Student: The target is a JAB domain-containing protein.

Target sequence: MTHGTSEIGERKTKEDLKRLVETKVLVKSRPLLTALQASKNIFPDEFIGLFRGKWNGEAITIEELIIPPLSDYGNGFSSYAPWFIPPNTNSIGSFHSHPQGPARPSRQDLQHFASNGPVHFIAAPPFTIKSTACFDAKGKKIGFEMK

Starting minibinder sequence: QEVPVYKEPDEKALRLRLRILLQILRSLPDEDDDDDDDDDEARAAYRRVAEAMLTLPINESVEVHIGRYTIRLQIFDVGGHVFLIVSIEDKDQ

This is the structural model for those sequences.
Amino acid sequence: MTHGTSEIGERKTKEDLKRLVETKVLVKSRPLLTALQASKNIFPDEFIGLFRGKWNGEAITIEELIIPPLSDYGNGFSSYAPWFIPPNTNSIGSFHSHPQGPARPSRQDLQHFASNGPVHFIAAPPFTIKSTACFDAKGKKIGFEMK
Amino acid sequence: QEVPVYKEPDEKALRLRLRILLQILRSLPDEDDDDDDDDDEARAAYRRVAEAMLTLPINESVEVHIGRYTIRLQIFDVGGHVFLIVSIEDKDQ
Repeated sequence: MTHGTSEIGERKTKEDLKRLVETKVLVKSRPLLTALQASKNIFPDEFIGLFRGKWNGEAITIEELIIPPLSDYGNGFSSYAPWFIPPNTNSIGSFHSHPQGPARPSRQDLQHFASNGPVHFIAAPPFTIKSTACFDAKGKKIGFEMK
Repeated sequence: QEVPVYKEPDEKALRLRLRILLQILRSLPDEDDDDDDDDDEARAAYRRVAEAMLTLPINESVEVHIGRYTIRLQIFDVGGHVFLIVSIEDKDQ
């Protein structure tokens, strides 16, 4: 189980790293609990959602769940790329479930994260807040606080 | 019928979305003590949501009140793809 070492991240300036550390991720309970419940309801299929919210330069606040079109769900996994992040939805992040676990991004997830907003959530069974992980656009696991 | 209304391009996808939403609504915490008819209230809320999704104009919202919760639904269209925004708020907040 060896992955080739990736130079996913270029070297970063201290300013870039400091900015990432300083940005808080706050999550209203209902959008996340709704996504988790949806994940339970369609198990063993994947649930895929987008999050809407605000970024004020210091904190990203997740406020609403967006349920995207389901045209690709019949194939198990939907393609995120063509219509996953619509320009005028003000989505700032994503959520999806891993019905088989773990709550860690796949290679395809990392590609989507890089182009689809600053904050991304993956939940694994039993689909609770504790079995949910948050990642930045580069796939680095980051903390979040419930609001 | 001059205002665009929600129209899911795939009925299977619409049914799945509505099923997910109904299950979420039924799972909300509620401490209503007199509610032996909890099924009737949930079914009425589901029907209101389903009707709203089929008739709600783009970028408008509908609110469904279930116990102390207000569920706001908003539908918007991006390039022929319809998205549903879901907010759930406690009325006492």

All structures and binding changes here are computed predictions, not laboratory measurements.

Is the Ile24Ser+Phe83Tyr mutant a stronger or weaker binder than the starting design?

Tutor: Weaker, by prediction. In the starting binder, Ile24 on the first helix lies against target Thr34, Gln37 and Ala38, while Phe83 on the third strand covers target Ile66, Pro68, Pro69 and Pro86. Both substitutions add polarity, which may spoil this packing, but the mutant cannot be placed reliably.

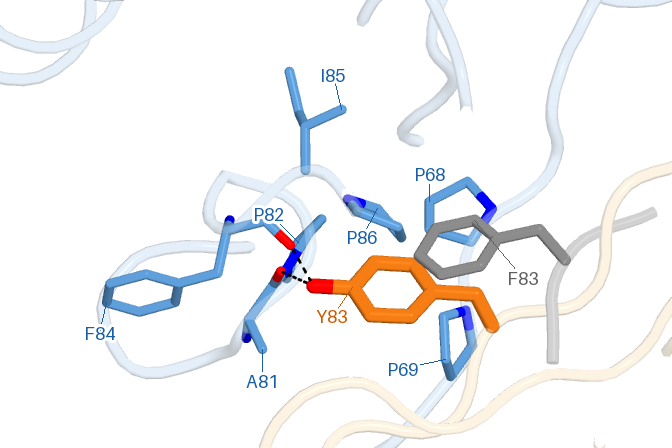
Phe83Tyr is shown near target Pro68, Pro69 and Pro86, with the old side chain gray, the new one orange and target residues blue. Only one of the repeated predictions is pictured each time, with dashes for its possible hydrogen bonds; the discussion ignores those that don't recur across predictions.

Student: Does Arg17Glu+Leu84Asn give better affinity than the starting design has?

Tutor: No, poorer predicted affinity. Binder Arg17, on the first helix, rests on target Leu70. Binder Leu84, on the third strand, meets target Ile67 through packing and a backbone hydrogen bond. The mutant has no dependable pose; either the charge reversal or the loss of a hydrophobic side chain could be responsible.

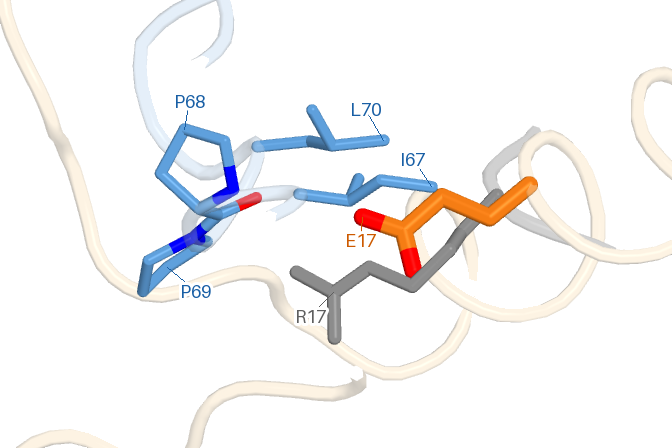
Arg17Glu is overlaid on the earlier pose, beside target Ile67 and Leu70.

Student: Say whether Ala13Val raises binding.

Tutor: It doesn't; predicted binding falls. Ala13, in the binder's first helix, only grazes target Leu70. Branched valine may suit the helix less well, but no trustworthy complex emerges to explain the result.

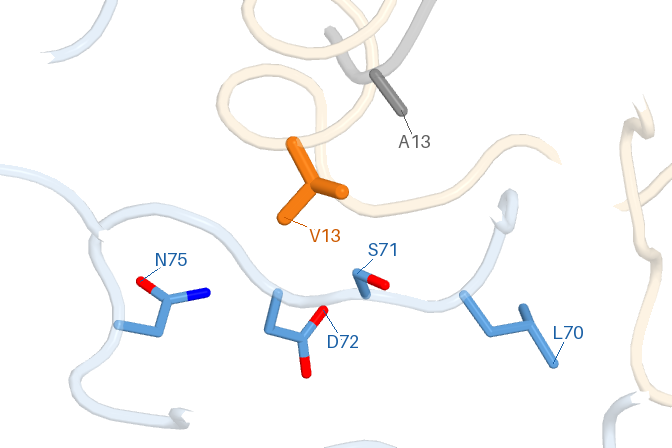
Ala13Val appears with target Leu70 and Ser71.

Student: What consequence does Leu28Tyr have for binding?

Tutor: Modelled binding becomes weaker. Binder Leu28 sits in a loop, just brushing target Arg30. A rigid aromatic ring may be hard to accommodate there, although the mutant's placement is uncertain.

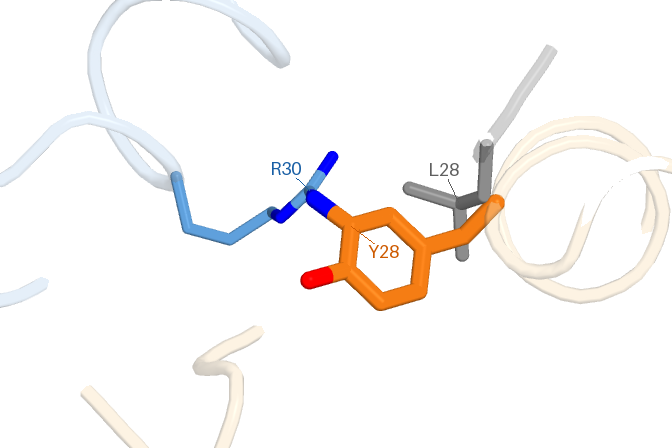
Leu28Tyr is drawn beside target Arg30.

Student: Estimate whether Leu84Asn+Ile88Gln improves, impairs or maintains binding.

Tutor: It is predicted to impair it. On the binder's third strand, Leu84 contacts target Ile67 and Ile88 contacts target Arg30. Polar amides probably replace that packing poorly, though the new contacts cannot be read with confidence.

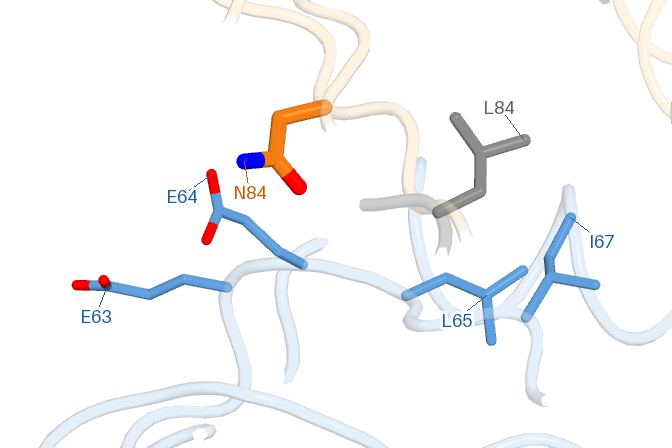
Leu84Asn is superimposed on the earlier pose, near target Leu65 and Ile67.

Student: Is Arg17Tyr+His81Tyr a stronger or weaker binder than the starting design?

Tutor: It is computed to be weaker, so the starting design remains the current lead. Binder Arg17 and third-strand His81 touch a target loop at Leu70 and Pro69, respectively. Tyrosine might fit poorly at either site, but without a reliable pose the cause stays open.

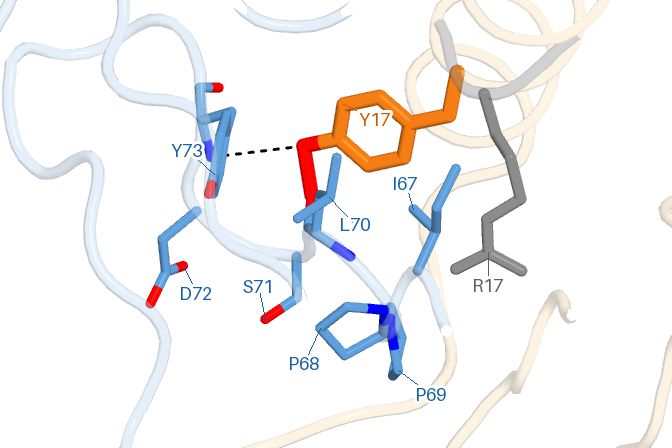
Arg17Tyr is shown with target Pro69, Leu70 and Ser71.

Student: Does Ala13Pro+Arg17Gln give better affinity than the current lead has?

Tutor: Yes, far better predicted affinity, and this mutant becomes the current lead. Binder Pro13 rests against target Ser71. Binder Gln17 keeps the contact with target Leu70, adds packing against Ile67, and hydrogen bonds to the backbone of Ile67 and Pro68. Its amide seems well matched to that stretch of backbone, though the two substitutions cannot be credited separately. Elsewhere, binder Gln23 gains a hydrogen bond to target Asn41, while binder Ser87 loses one to target Glu64.

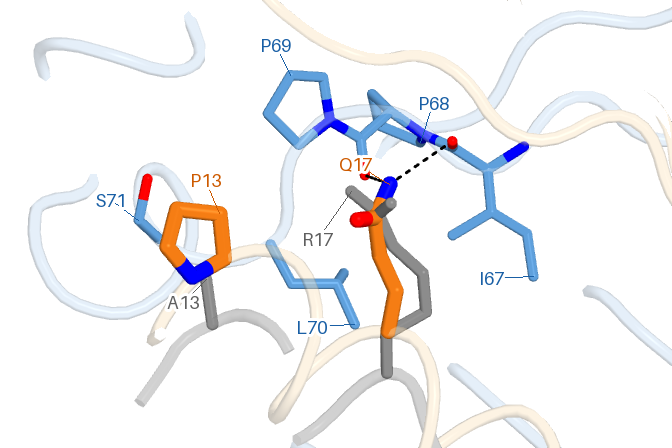
Ala13Pro+Arg17Gln is shown along target Ile67 through Ser71.

Student: Say whether Ile20Val+Phe76Tyr raises binding.

Tutor: It doesn't; it sharply lowers predicted binding. In the current lead, first-helix Ile20 nestles against target Ala38 and Ile42, and second-strand Phe76 against target Ile66 and Thr89. Valine may underfill its site, or tyrosine's hydroxyl may lack a partner. No convincing pose is available to tell.

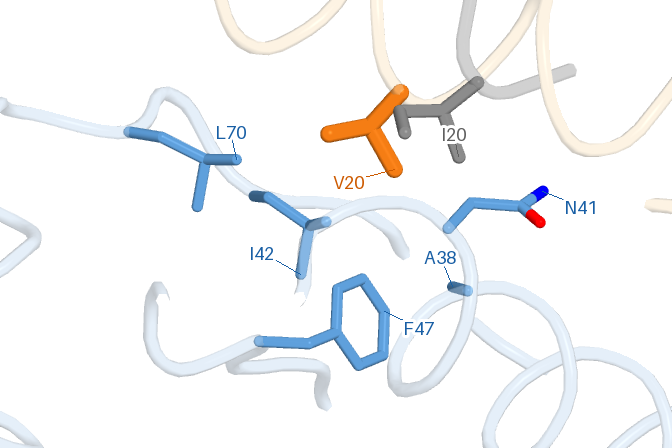
Ile20Val appears among target Ala38, Ile42 and Phe47.

Student: What does Ser27Ala+Ser87Glu do to binding?

Tutor: Predicted binding becomes much weaker. Binder Ser27, on the first helix, touches target Gln37, and binder Ser87, on the third strand, touches target Glu64. Placing one glutamate beside another could cause repulsion, and losing Ser27's hydroxyl may also matter, but the mutant's arrangement is unresolved.

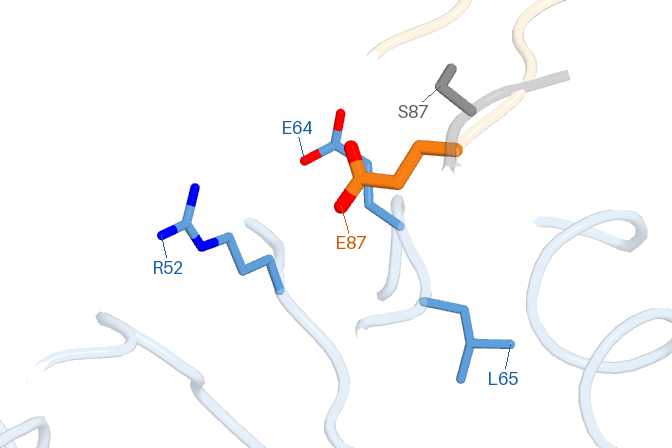
Ser87Glu is laid onto the earlier pose, near target Arg52 and Glu64.

Student: Would you expect Ile85Val to improve, impair or maintain binding?

Tutor: It is expected to improve binding, and it is carried forward. Ile85, on the binder's third strand, contacts target Arg52 and Glu64; valine keeps only Glu64. Meanwhile, binder Phe76 reaches target Arg52 and binder Val78 reaches target Asn88. A smaller side chain that still suits a strand may let its neighbors settle closer.

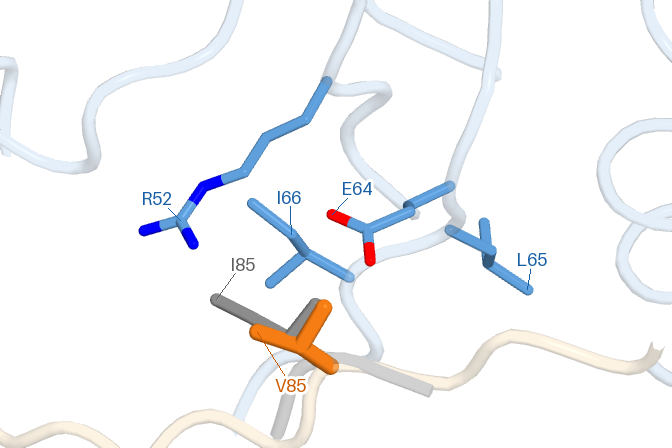
Ile85Val is drawn with target Arg52, Glu64 and Ile66.

Student: Is Ile24Ser+Leu28Met stronger or weaker than the current lead?

Tutor: Much weaker, in the prediction. Binder Ser24 retains target Gln37 but loses Thr34, while binder Met28 contacts target Arg30 as leucine does. The binder shifts, losing its Ser27 hydrogen bond to target Gln37 and the packing of its Gln23 and Phe76 against target Asn41 and Arg52. Isoleucine's bulk may help seat the helix, though this pair alone cannot establish that.

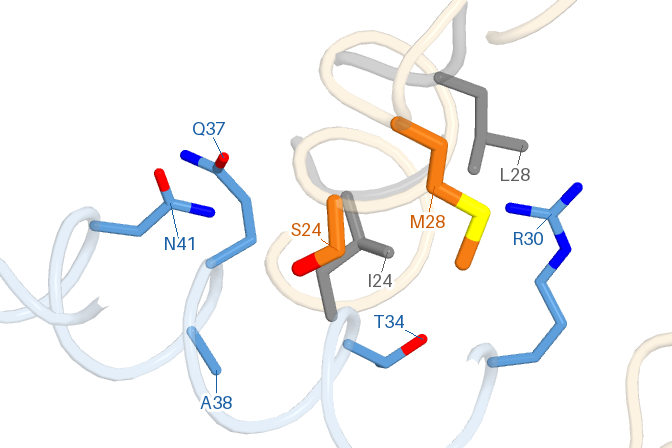
Ile24Ser+Leu28Met appears opposite target Arg30, Thr34 and Gln37.

Student: Does Ile20Leu+Val82Ala give better affinity than the current lead has?

Tutor: Yes, better computed affinity, and both substitutions join the current lead. Binder residue 20 keeps target Ala38 and trades Ile42 and Leu70 for Phe47. Third-strand residue 82 only skims target Pro68 and Pro69, before and after. Leucine's different branching may fit this hydrophobic patch better, but alanine could also contribute.

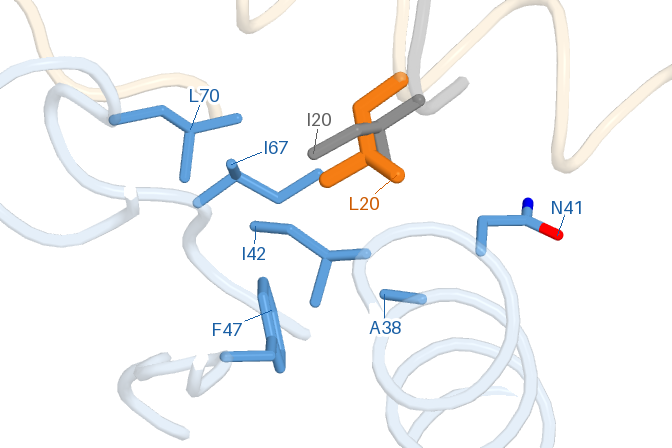
Ile20Leu is shown among target Ala38, Ile42, Phe47 and Leu70.

Student: Say whether Ser27Ala+Glu89Lys raises binding.

Tutor: It doesn't; modelled binding drops steeply. Alanine cannot make binder Ser27's hydrogen bond to target Gln37. On the third strand, Lys89 reaches target Glu64, whereas Glu89 has no consistent partner. The binder moves, gaining some contacts but losing packing against target Asn41, Phe47 and Leu70. Both mutants containing Ser27Ala fare badly, which suggests the hydroxyl matters without isolating it.

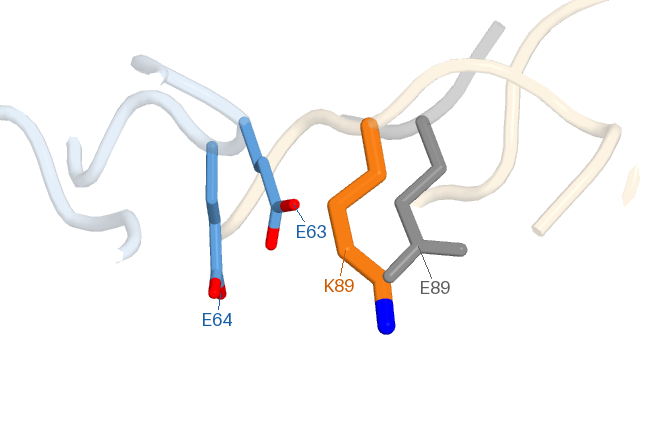
Glu89Lys is shown near target Glu63 and Glu64, with the old binder laid onto the new pose.

Student: What consequence does Ile88Met have?

Tutor: Predicted binding becomes weaker. In the current lead, Ile88 lightly touches target Arg30 and Thr34, and methionine lies more fully against Arg30. These contacts do not explain the decline.

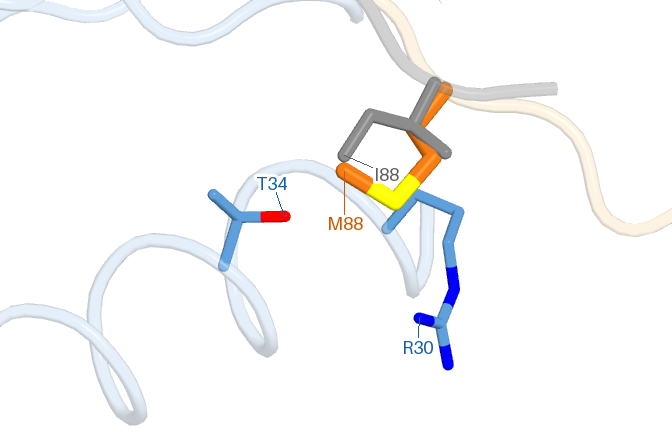
Ile88Met is drawn beside target Arg30 and Thr34.

Student: Estimate whether Leu28Met alone improves, impairs or maintains binding.

Tutor: It is predicted to roughly maintain it, so the current lead stays. Binder Leu28 has no stable target contact here; methionine just reaches target Arg30, and binder Gln23 loses its contact with target Asn41. This tolerance points to Ile24Ser as the likelier problem in Ile24Ser+Leu28Met, although the backgrounds differ.

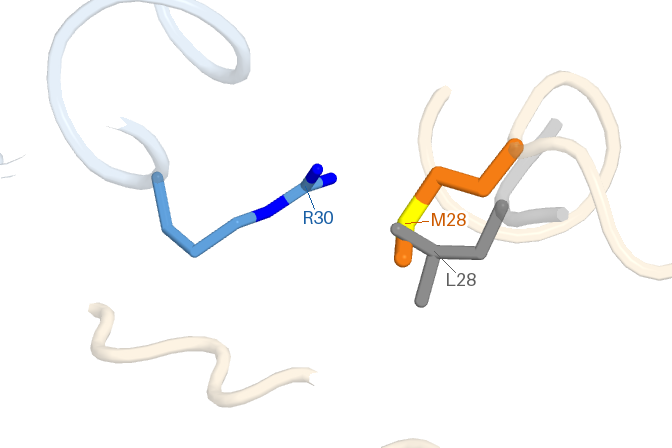
Leu28Met appears next to target Arg30.

Student: Is Leu20Phe+Leu84Arg a stronger or weaker binder than the current lead?

Tutor: Far weaker, by prediction. Binder Phe20 keeps target Ala38 and Phe47 and adds Ile42, Leu70 and Phe77. However, binder Arg84 loses leucine's close packing and backbone hydrogen bond with target Ile67. The pose changes, and binder Gln17 also loses its bond to Ile67. Extra hydrophobic contact apparently cannot offset the disrupted backbone pairing, though either substitution could drive the shift.

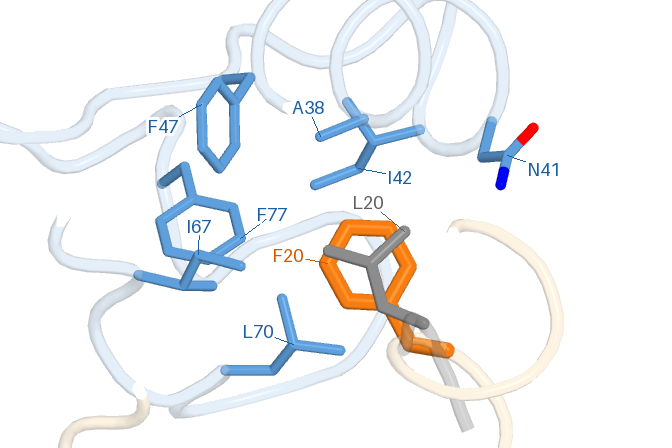
Leu20Phe is shown among target Ala38, Ile42, Phe47, Leu70 and Phe77.

Student: Which design is best overall?

Tutor: The one carrying Ala13Pro+Arg17Gln+Ile20Leu+Val82Ala+Ile85Val. It is predicted to bind far better than the starting design, with a confidently modelled interface.

Final sequence: QEVPVYKEPDEKPLRLQLRLLLQILRSLPDEDDDDDDDDDEARAAYRRVAEAMLTLPINESVEVHIGRYTIRLQIFDVGGHAFLVVSIEDKDQ

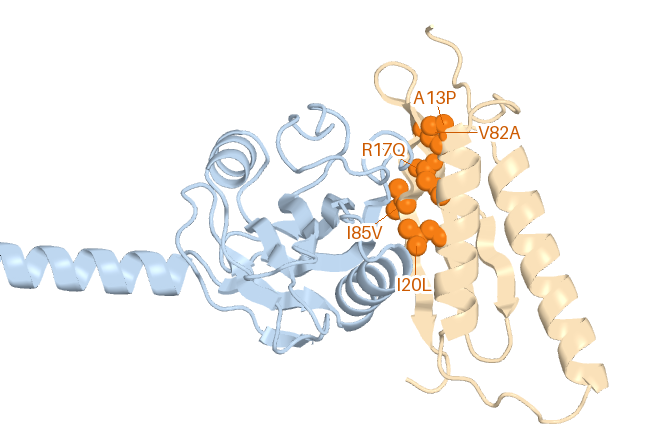
The whole final complex is shown with the target pale blue, the binder pale orange and side chains that differ from the start as orange spheres.

Student: What does this target want from a binder?

Tutor: The predictions favor backbone pairing supported by hydrophobic packing. Binder Leu84 and Val86 hydrogen bond to the backbone of target Ile67 and Leu65. Nearby, binder Phe76 and Phe83 cover target Ile66 and its surroundings, and valine is preferred to isoleucine at binder position 85.

On the binder's helix, they favor Pro13 together with Gln17, whose amide bonds to the backbone of target Ile67 and Pro68. Medium-sized aliphatic side chains suit binder positions 20 and 24: Leu20, introduced alongside Ala82, meets target Ala38 and Phe47, and Ile24 meets target Thr34, Gln37 and Ala38. Binder Ser27 supplies a small hydrogen-bonding partner for target Gln37.

They argue against valine at binder position 13, tyrosine at 28 and methionine at 88. With less certainty, because the evidence comes from paired substitutions, they also discourage polar or charged replacements for binder Ile24 and Leu84, tyrosine at 76 or 83, removing Ser27's hydroxyl, and placing an acidic side chain beside target Glu64.